# Nanobody substitutions against a DUF192 domain-containing protein

A β-strand edge lined with lysines poses a mixed chemical problem. It offers a binder backbone groups for hydrogen bonding, positive charges, and the nonpolar carbon chains that carry those charges. The target here, a DUF192 domain-containing protein from a Candidatus Pacearchaeota archaeon, presents such a site. Every structure and every gain, loss or tie described below is a computed estimate, not a measurement.

Target sequence: MVVDFSFKLKNKIITLKVKKLTTIMQQSSGLMFKKKSPSLLFIQKKPVRHSIHSFFCKPFIAIWLLNDKIIDIKLINSNQASIKPKEKFNKLLEIPNNTKEFKEILKFVDDTANI

Starting nanobody: QVQLVESGGGLVQAGGSLRLSCAVSGRTSSITVVGWFRQAPGKEREFVAGIIWNNGLAYVADSAKGRFTISRDNAKNSVYLQMDSLKPEDTALYYCAAAVDLTIVDEDNPDDYAYWGQGTQVTVSS

In silico complex, binder last:
């Protein structure tokens, strides 16, 4: 199901069309082997600090949230193992490099220390 | 095709409270953010508070933090600005504005807001 997902990063209000997924585990089935994908939002019932990997994925931006608060943001290149956020999260947003929003959001990745 | 109508302005003594209302109508499904701006005589329009339409997440400018609260009534498509501990410096014309169909909205940039109300005057006396 594709829905709007909105969040604040610095003084910008960002709204993306996302496909919601409910899974306990890694993003691998969402972006693996895909040439194109919509942005994905993974929702967990309780906060976790599970690793993700990018094997067989094109580059994407990962944003980890606890409720409405961004706890980490990273550019994930292909073929990286065992990527973890700074803290526990209950939402993971994956923004594939094929989306029009990728370039605009990438501008803010270098400012994660100011979150 | 979004229409915004403010109400609730008036004269109040310093330390008092007012609640501004913004009635939102039209193609409300296109709205990304509703914001309150204010403009005092001789000053530029400044951001006061905003609320994300689809999830109700609220943001308040530093100058109003701890004193103003923004909220939305989903049933009425109304946005409220509760203003407490008012100061003479809060005297201004208050505008409700909507940003529509934008992936990224700069919360404090009036140019990102396509629709504006007519404004409601708030005057805070000493």
């Amino acid at each position: 199901m594709v829905v709007d997902f909105s969040f604040k990063l610095k003084n910008k209000i960002i709204t993306l069309k996302v496909k919601k997924l409910t899974t306990i585990m890694q993003q691998s089935s969402g972006l693996m082997f895909k040439k194109k994908s919509p942005s994905l939002l993974f929702i967990q019932k309780k906060p976790v600090r599970h690793s993700i990997h990018s094997f067989f994925c094109k580059p994407f931006i990962a944003i980890w949230l606890l409720n409405d608060k961004i706890i980490d943001i990273k550019l994930i290149n292909s073929n990286q193992a065992s990527i973890k956020p700074k803290e526990k999260f209950n939402k993971l947003l994956e923004i594939p490099n094929n989306t029009k929003e990728f370039k605009e959001i990438l501008k803010f990745v270098d400012d994660t220390a100011n979150i | 095709q979004v229409q915004l109508v403010e109400s609730g302005g008036g004269l109040v003594q310093a330390g008092g409270s007012l609640r501004l209302s913004c009635a939102v109508s039209g193609r409300t499904s296109s709205i990304t953010v509703v914001g309150w701006f204010r403009q005092a005589p001789g000053k530029e329009r400044e951001f006061v508070a905003g609320i994300i339409w689809n999830n109700g997440l609220a943001y308040v400018a530093d100058s109003a933090k701890g004193r103003f609260t923004i909220s939305r009534d989903n049933a009425k498509n109304s946005v409220y600005l509760q203003m407490d501990s008012l100061k003479p410096e809060d005297t201004a014309l208050y505008y409700c504005a909507a940003a529509v169909d934008l992936t990224i909205v700069d919360e404090d940039n009036p140019d990102d807001y396509a629709y504006w109300g007519q404004g409601t005057q708030v005057t805070v006396s000493s």

Residues are numbered sequentially along each chain, without an antibody numbering scheme. In the starting model, the binder's CDR3 pairs with the target backbone at N11, I13 and T15, while CDR2 lies against target S6, K8, I13 and D68. All substitutions are in the binder, and each design is made from and compared with the best design so far.

## 1. L57Y

L57, in CDR2, rests against target loop residue D68. With tyrosine here, predicted binding is improved, and L57Y is carried forward. The ring keeps the D68 contact and also reaches target K8, while binder I52 gains a contact with target F7. The longer side chain probably helps by spanning the gap between loop and strand.

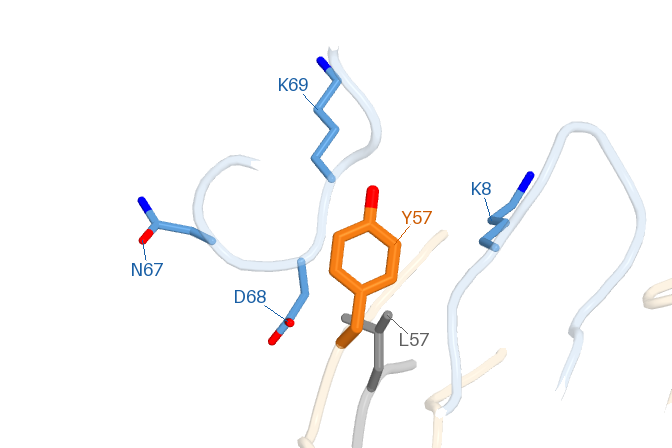
L57Y near target K8, N67, D68 and K69, with the old side chain gray, the new one orange and target residues blue. The close-ups each come from a single predicted structure, whose polar contacts are dashed; only those that persist from model to model count as bonds in the text.

## 2. N55M + Y59L + E107S

In CDR2, N55 hydrogen-bonds to the backbone of target S6, and Y59 lies against target K8 and I13. In CDR3, E107 forms a salt bridge with K8, and both touches target N11 and pairs with its backbone. The combination is strongly disfavored by the calculation, which finds no reliable binding mode. Removing a hydrogen-bonding amide, a ring and a charge together may be too much, but their effects cannot be separated.

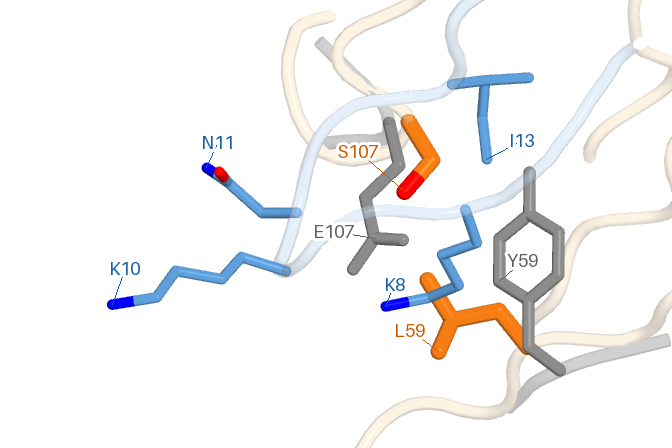
E107S and Y59L laid onto the earlier design's pose, with target K8, K10, N11 and I13.

## 3. N54M

N54, in CDR2, only grazes target D4 and S6. Methionine leaves predicted binding essentially unchanged and is not kept. It lies along target D4, F5 and S6, but this peripheral contact apparently adds little.

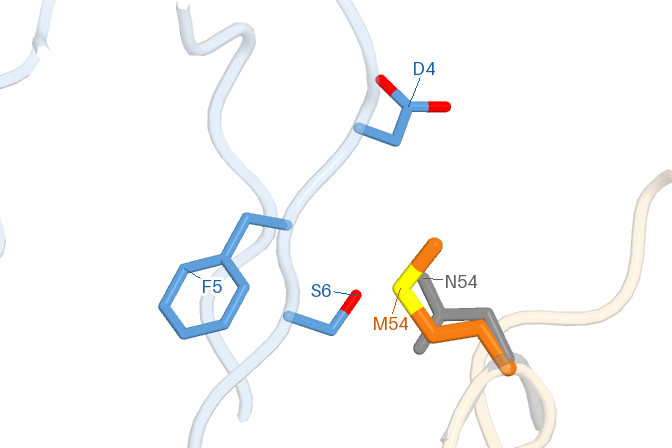
N54M beside target D4, F5 and S6.

## 4. Y57D

Y57 spans target K8 and D68. Aspartate is predicted to be very harmful, and no dependable complex emerges. The short side chain probably cannot fill the ring's space, and its charge may be repelled by D68.

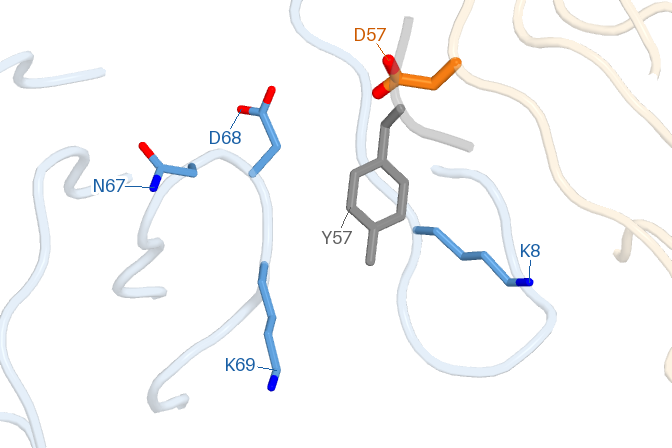
Y57D with target K8, N67, D68 and K69.

## 5. E107L

E107 pairs its charge with target K8 and its backbone with target N11. The leucine variant comes out behind in the prediction. It retains the backbone bond and lies against target K8 and I13, but the salt bridge is gone. Binder I52, Y57 and L106's precursor D106 also lose packing against target F7, K8 and K12, respectively. Nonpolar contact seems an inadequate replacement for the charge pair.

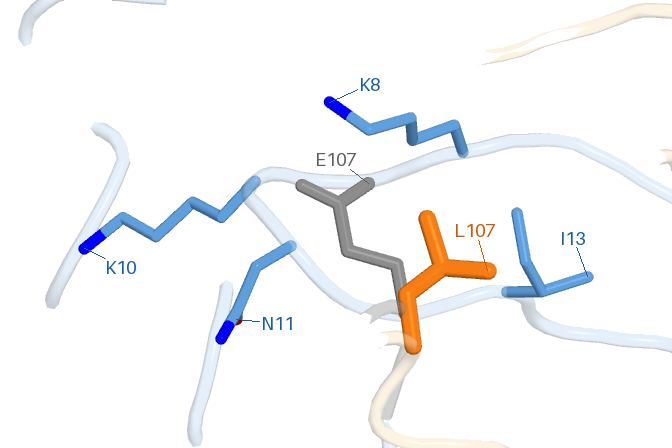
E107L with target K8, K10, N11 and I13.

## 6. I104Q

Binder I104, in CDR3, sits against target K12 and E104. With glutamine, predicted binding is sharply reduced and the nanobody finds no settled position. Although both target residues are charged, the contact probably relies on their carbon chains, which a polar amide suits poorly.

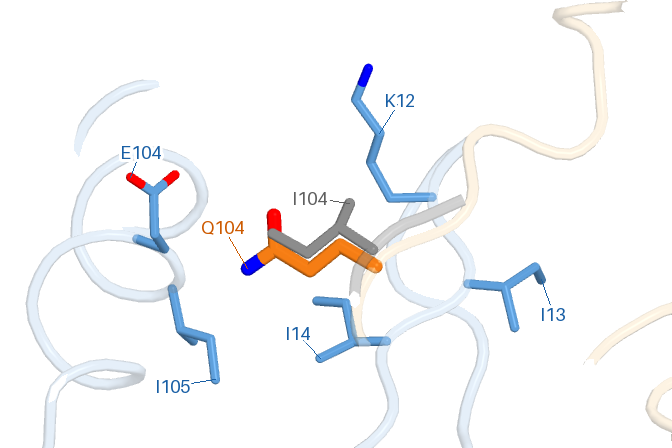
I104Q laid onto the earlier design's pose, with target K12, I13, I14, E104 and I105.

## 7. I52K

I52, in CDR2, covers target S6, F7 and I13. Lysine falls far behind in the prediction, with no credible placement on the target. A likely cause is that it brings a charge into a largely nonpolar contact, close to the like charge of target K8.

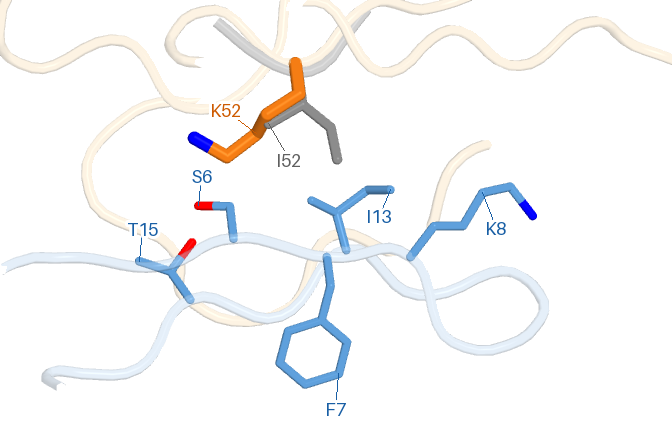
I52K laid onto the earlier design's pose, with target S6, F7, K8, I13 and T15.

## 8. I104G

Glycine removes the side chain that binder I104 places against target K12 and E104. The calculation strongly disfavors it and cannot position the binder reliably. Together with the glutamine result, this suggests a need for nonpolar bulk, although glycine may also loosen the CDR3 backbone.

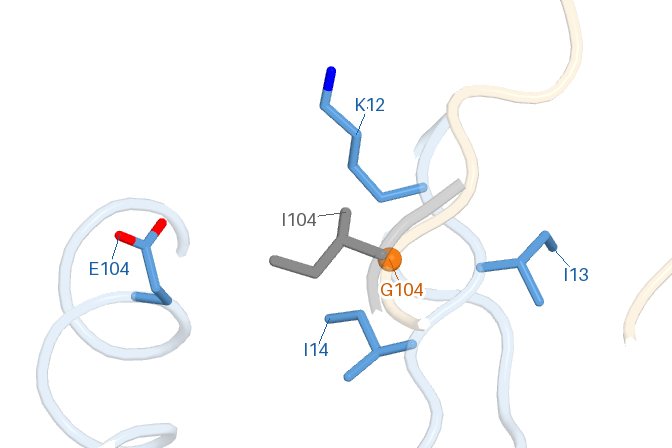
I104G laid onto the earlier design's pose, with target K12, I13, I14 and E104.

## 9. T32I

T32, in CDR1, makes only glancing contact with target I13 and T15. Isoleucine is predicted to be helpful, and T32I joins L57Y in the best design so far. The new side chain settles against T15, plausibly because it keeps threonine's branched shape while extending its nonpolar reach.

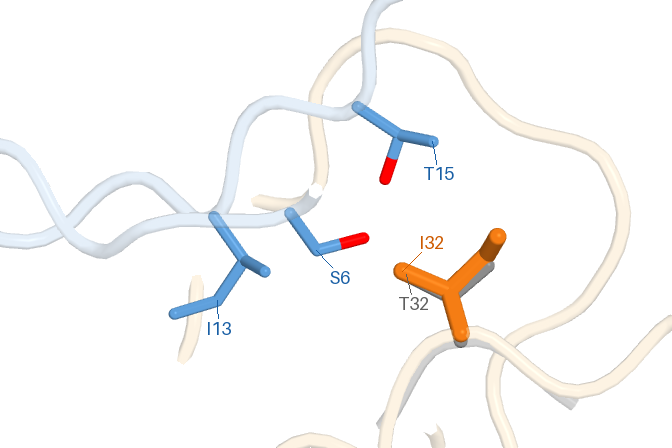
T32I near target S6, I13 and T15.

## 10. T103E

T103, in CDR3, forms a backbone-to-backbone hydrogen bond with target T15. Glutamate is about neutral in the prediction and is not adopted here. It preserves that bond and adds a salt bridge to K100, on a target helix, while binder I32 loses its contact with T15. The changes may offset each other, or the new charge pair may simply be worth little.

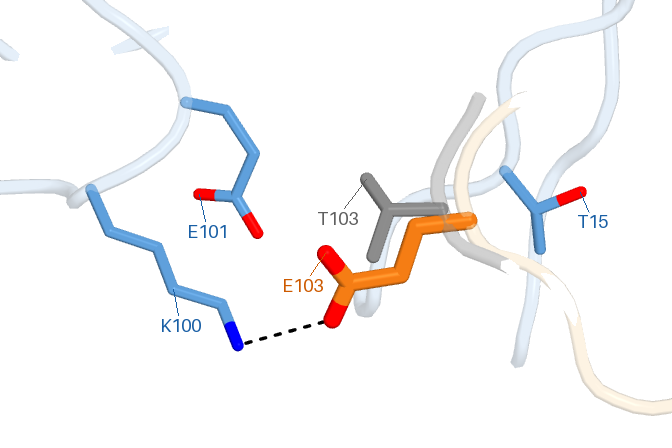
T103E with target T15, K100 and E101.

## 11. N55H + L102I + D106N

N55 bonds to the backbone of target S6. In CDR3, L102 brushes target T15, and D106 forms a salt bridge with target K12. Predicted binding is little changed, and the set is not kept.

H55 retains the S6 bond and also touches and hydrogen-bonds to target D68. I102 remains marginal, and N106 hydrogen-bonds to K12. Binder V105 gains packing on target I13, while I32 loses it on T15. The charge at 106 appears dispensable, at least in this combination.

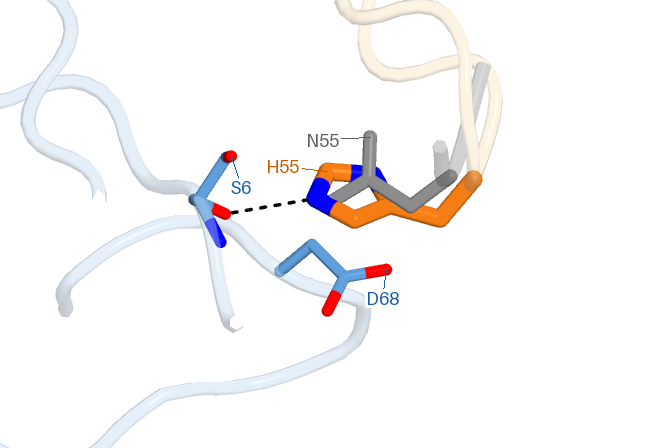
N55H with target S6 and D68.

## 12. N54Q

N54 lies at the fringe of the interface, by target D4 and S6. Glutamine is predicted to be harmless but offers no clear gain, so it is left out. It hydrogen-bonds to the backbone of both residues, while binder N55 switches its bond from S6 to target D68. The new bonds may largely replace existing ones to the target or to water.

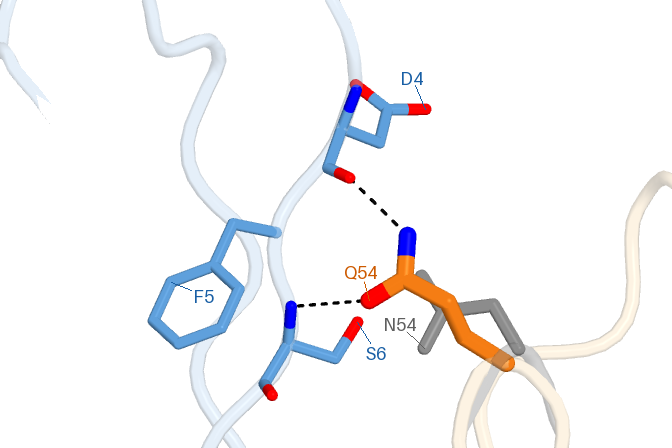
N54Q beside target D4, F5 and S6.

## 13. Y59H

Y59 covers target K8 and I13. Histidine greatly reduces predicted binding. It touches and hydrogen-bonds to K8 but no longer reaches I13. Binder Y57 loses its contacts with target D68 and K69, and E107 shifts its packing from target N11 to I13. The larger tyrosine ring probably both covers I13 and supports its neighbors.

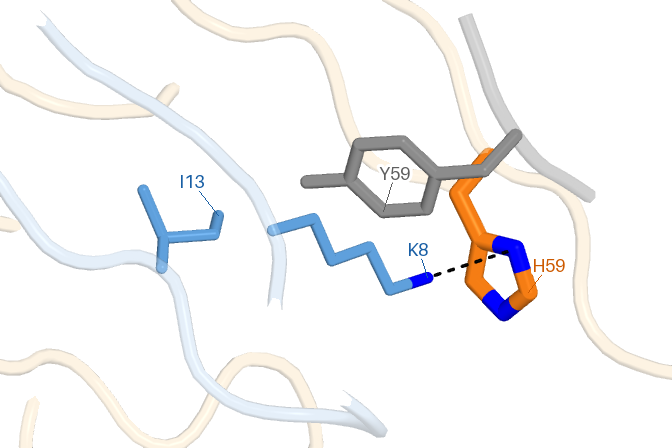
Y59H with target K8 and I13.

## 14. Y57T + Y59M + V105L

Y57 lies against target K8, D68 and K69, and Y59 against K8 and I13. V105, in CDR3, pairs with the I13 backbone. This design comes out far behind in the prediction and yields no trustworthy complex. Losing both tyrosines is a plausible cause, given the single substitutions at those positions, but the effect of V105L is unresolved.

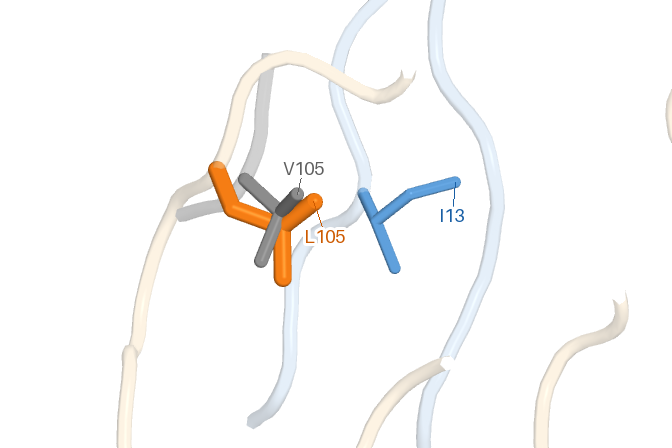
V105L beside target I13.

## 15. T103S

T103 holds target T15 through its backbone. With serine, predicted binding stays about level, and threonine is retained. The hydrogen bond persists, as it does with glutamate, suggesting that the backbone does most of the work here.

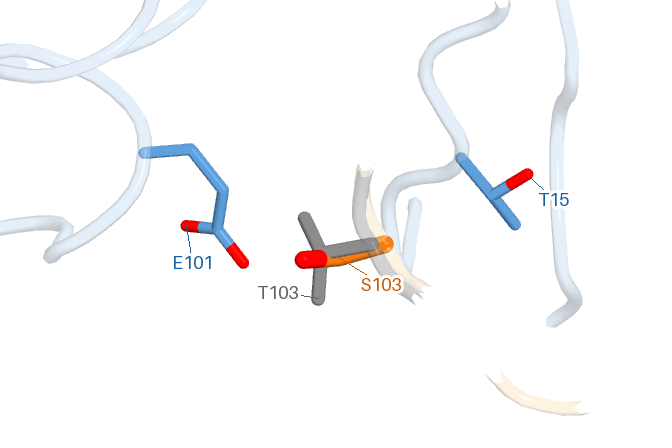
T103S with target T15 and E101.

## 16. I52L + Y57F + E107P

I52 touches target S6, F7 and I13; Y57 touches target K8, D68 and K69; and E107 engages K8 and target N11. Together, the substitutions are predicted to be very harmful.

L52 loses F7, and F57 makes no consistent contact. P107, which has neither a charge nor a backbone NH, gives up K8 and N11 and rests on I13. Binder N55 loses its bond to S6. New contacts from binder N54 to S6, and from binder T103 to target E101 and E104, evidently do not compensate. Disrupted backbone pairing may contribute, but no substitution can be singled out.

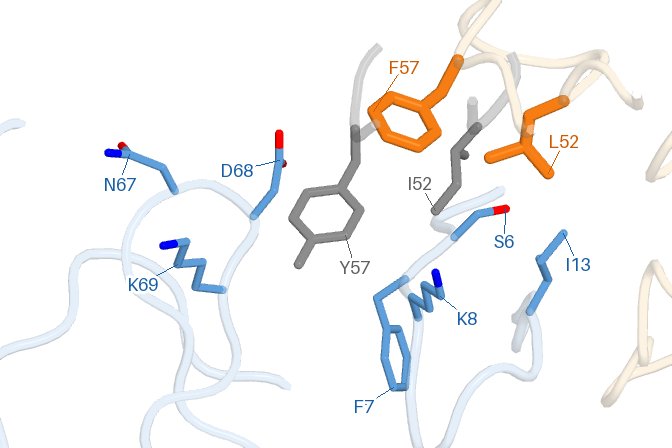
I52L and Y57F with target S6, F7, K8, I13, N67, D68 and K69.

## 17. N54S + T103E + D106L

N54 skims target D4 and S6, T103 pairs with the backbone of target T15, and D106 forms a salt bridge with target K12. The combination is favored by the calculation and is kept.

S54 remains marginal. E103 keeps the backbone bond and pairs its charge with target K100, while L106 lies against K12. Binder V105 gains packing on target I13, and I32 loses it on T15. Leucine may suit the lysine's carbon chain, but T103E alone is neutral and the other substitutions are not tested singly, so the gain belongs to the set.

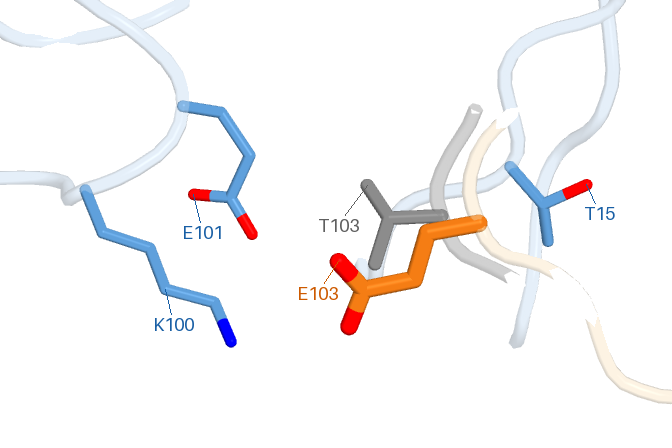
T103E with target T15, K100 and E101.

## The best design

Design 17 is the best overall, carrying T32I + N54S + L57Y + T103E + D106L. Its predicted binding is greatly improved over the start, although the modelled interface has only moderate confidence.

Final nanobody: QVQLVESGGGLVQAGGSLRLSCAVSGRTSSIIVVGWFRQAPGKEREFVAGIIWSNGYAYVADSAKGRFTISRDNAKNSVYLQMDSLKPEDTALYYCAAAVDLEIVLEDNPDDYAYWGQGTQVTVSS

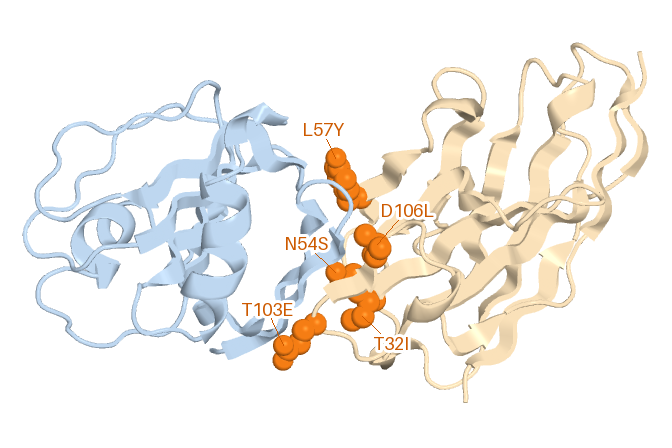
The whole final complex, with the target pale blue, the binder pale orange and side chains that differ from the start as orange spheres.

## What the target wants from a binder

The predictions favor a CDR3 whose backbone at 103, 105 and 107 pairs with target T15, I13 and N11. They favor isoleucine at binder position 104, against target K12, and glutamate at 107, opposite target K8. In CDR2, they favor isoleucine at 52 over target S6, F7 and I13, with tyrosines at 57 and 59 covering K8 and reaching the D68 loop and I13, respectively. Binder V33 also rests on I13, and N55 bonds to the S6 backbone, though neither is varied alone.

Isoleucine is favored at binder position 32, even though its T15 contact does not persist. Positions 54 and 103 tolerate several side chains, and extra contacts there bring no clear predicted gain by themselves. Position 106 can be nonpolar, at least in the final combination.

The calculations argue against a positive charge at 52, a short acid at 57, a smaller polar ring at 59, a polar or absent side chain at 104, and giving up the glutamate at 107.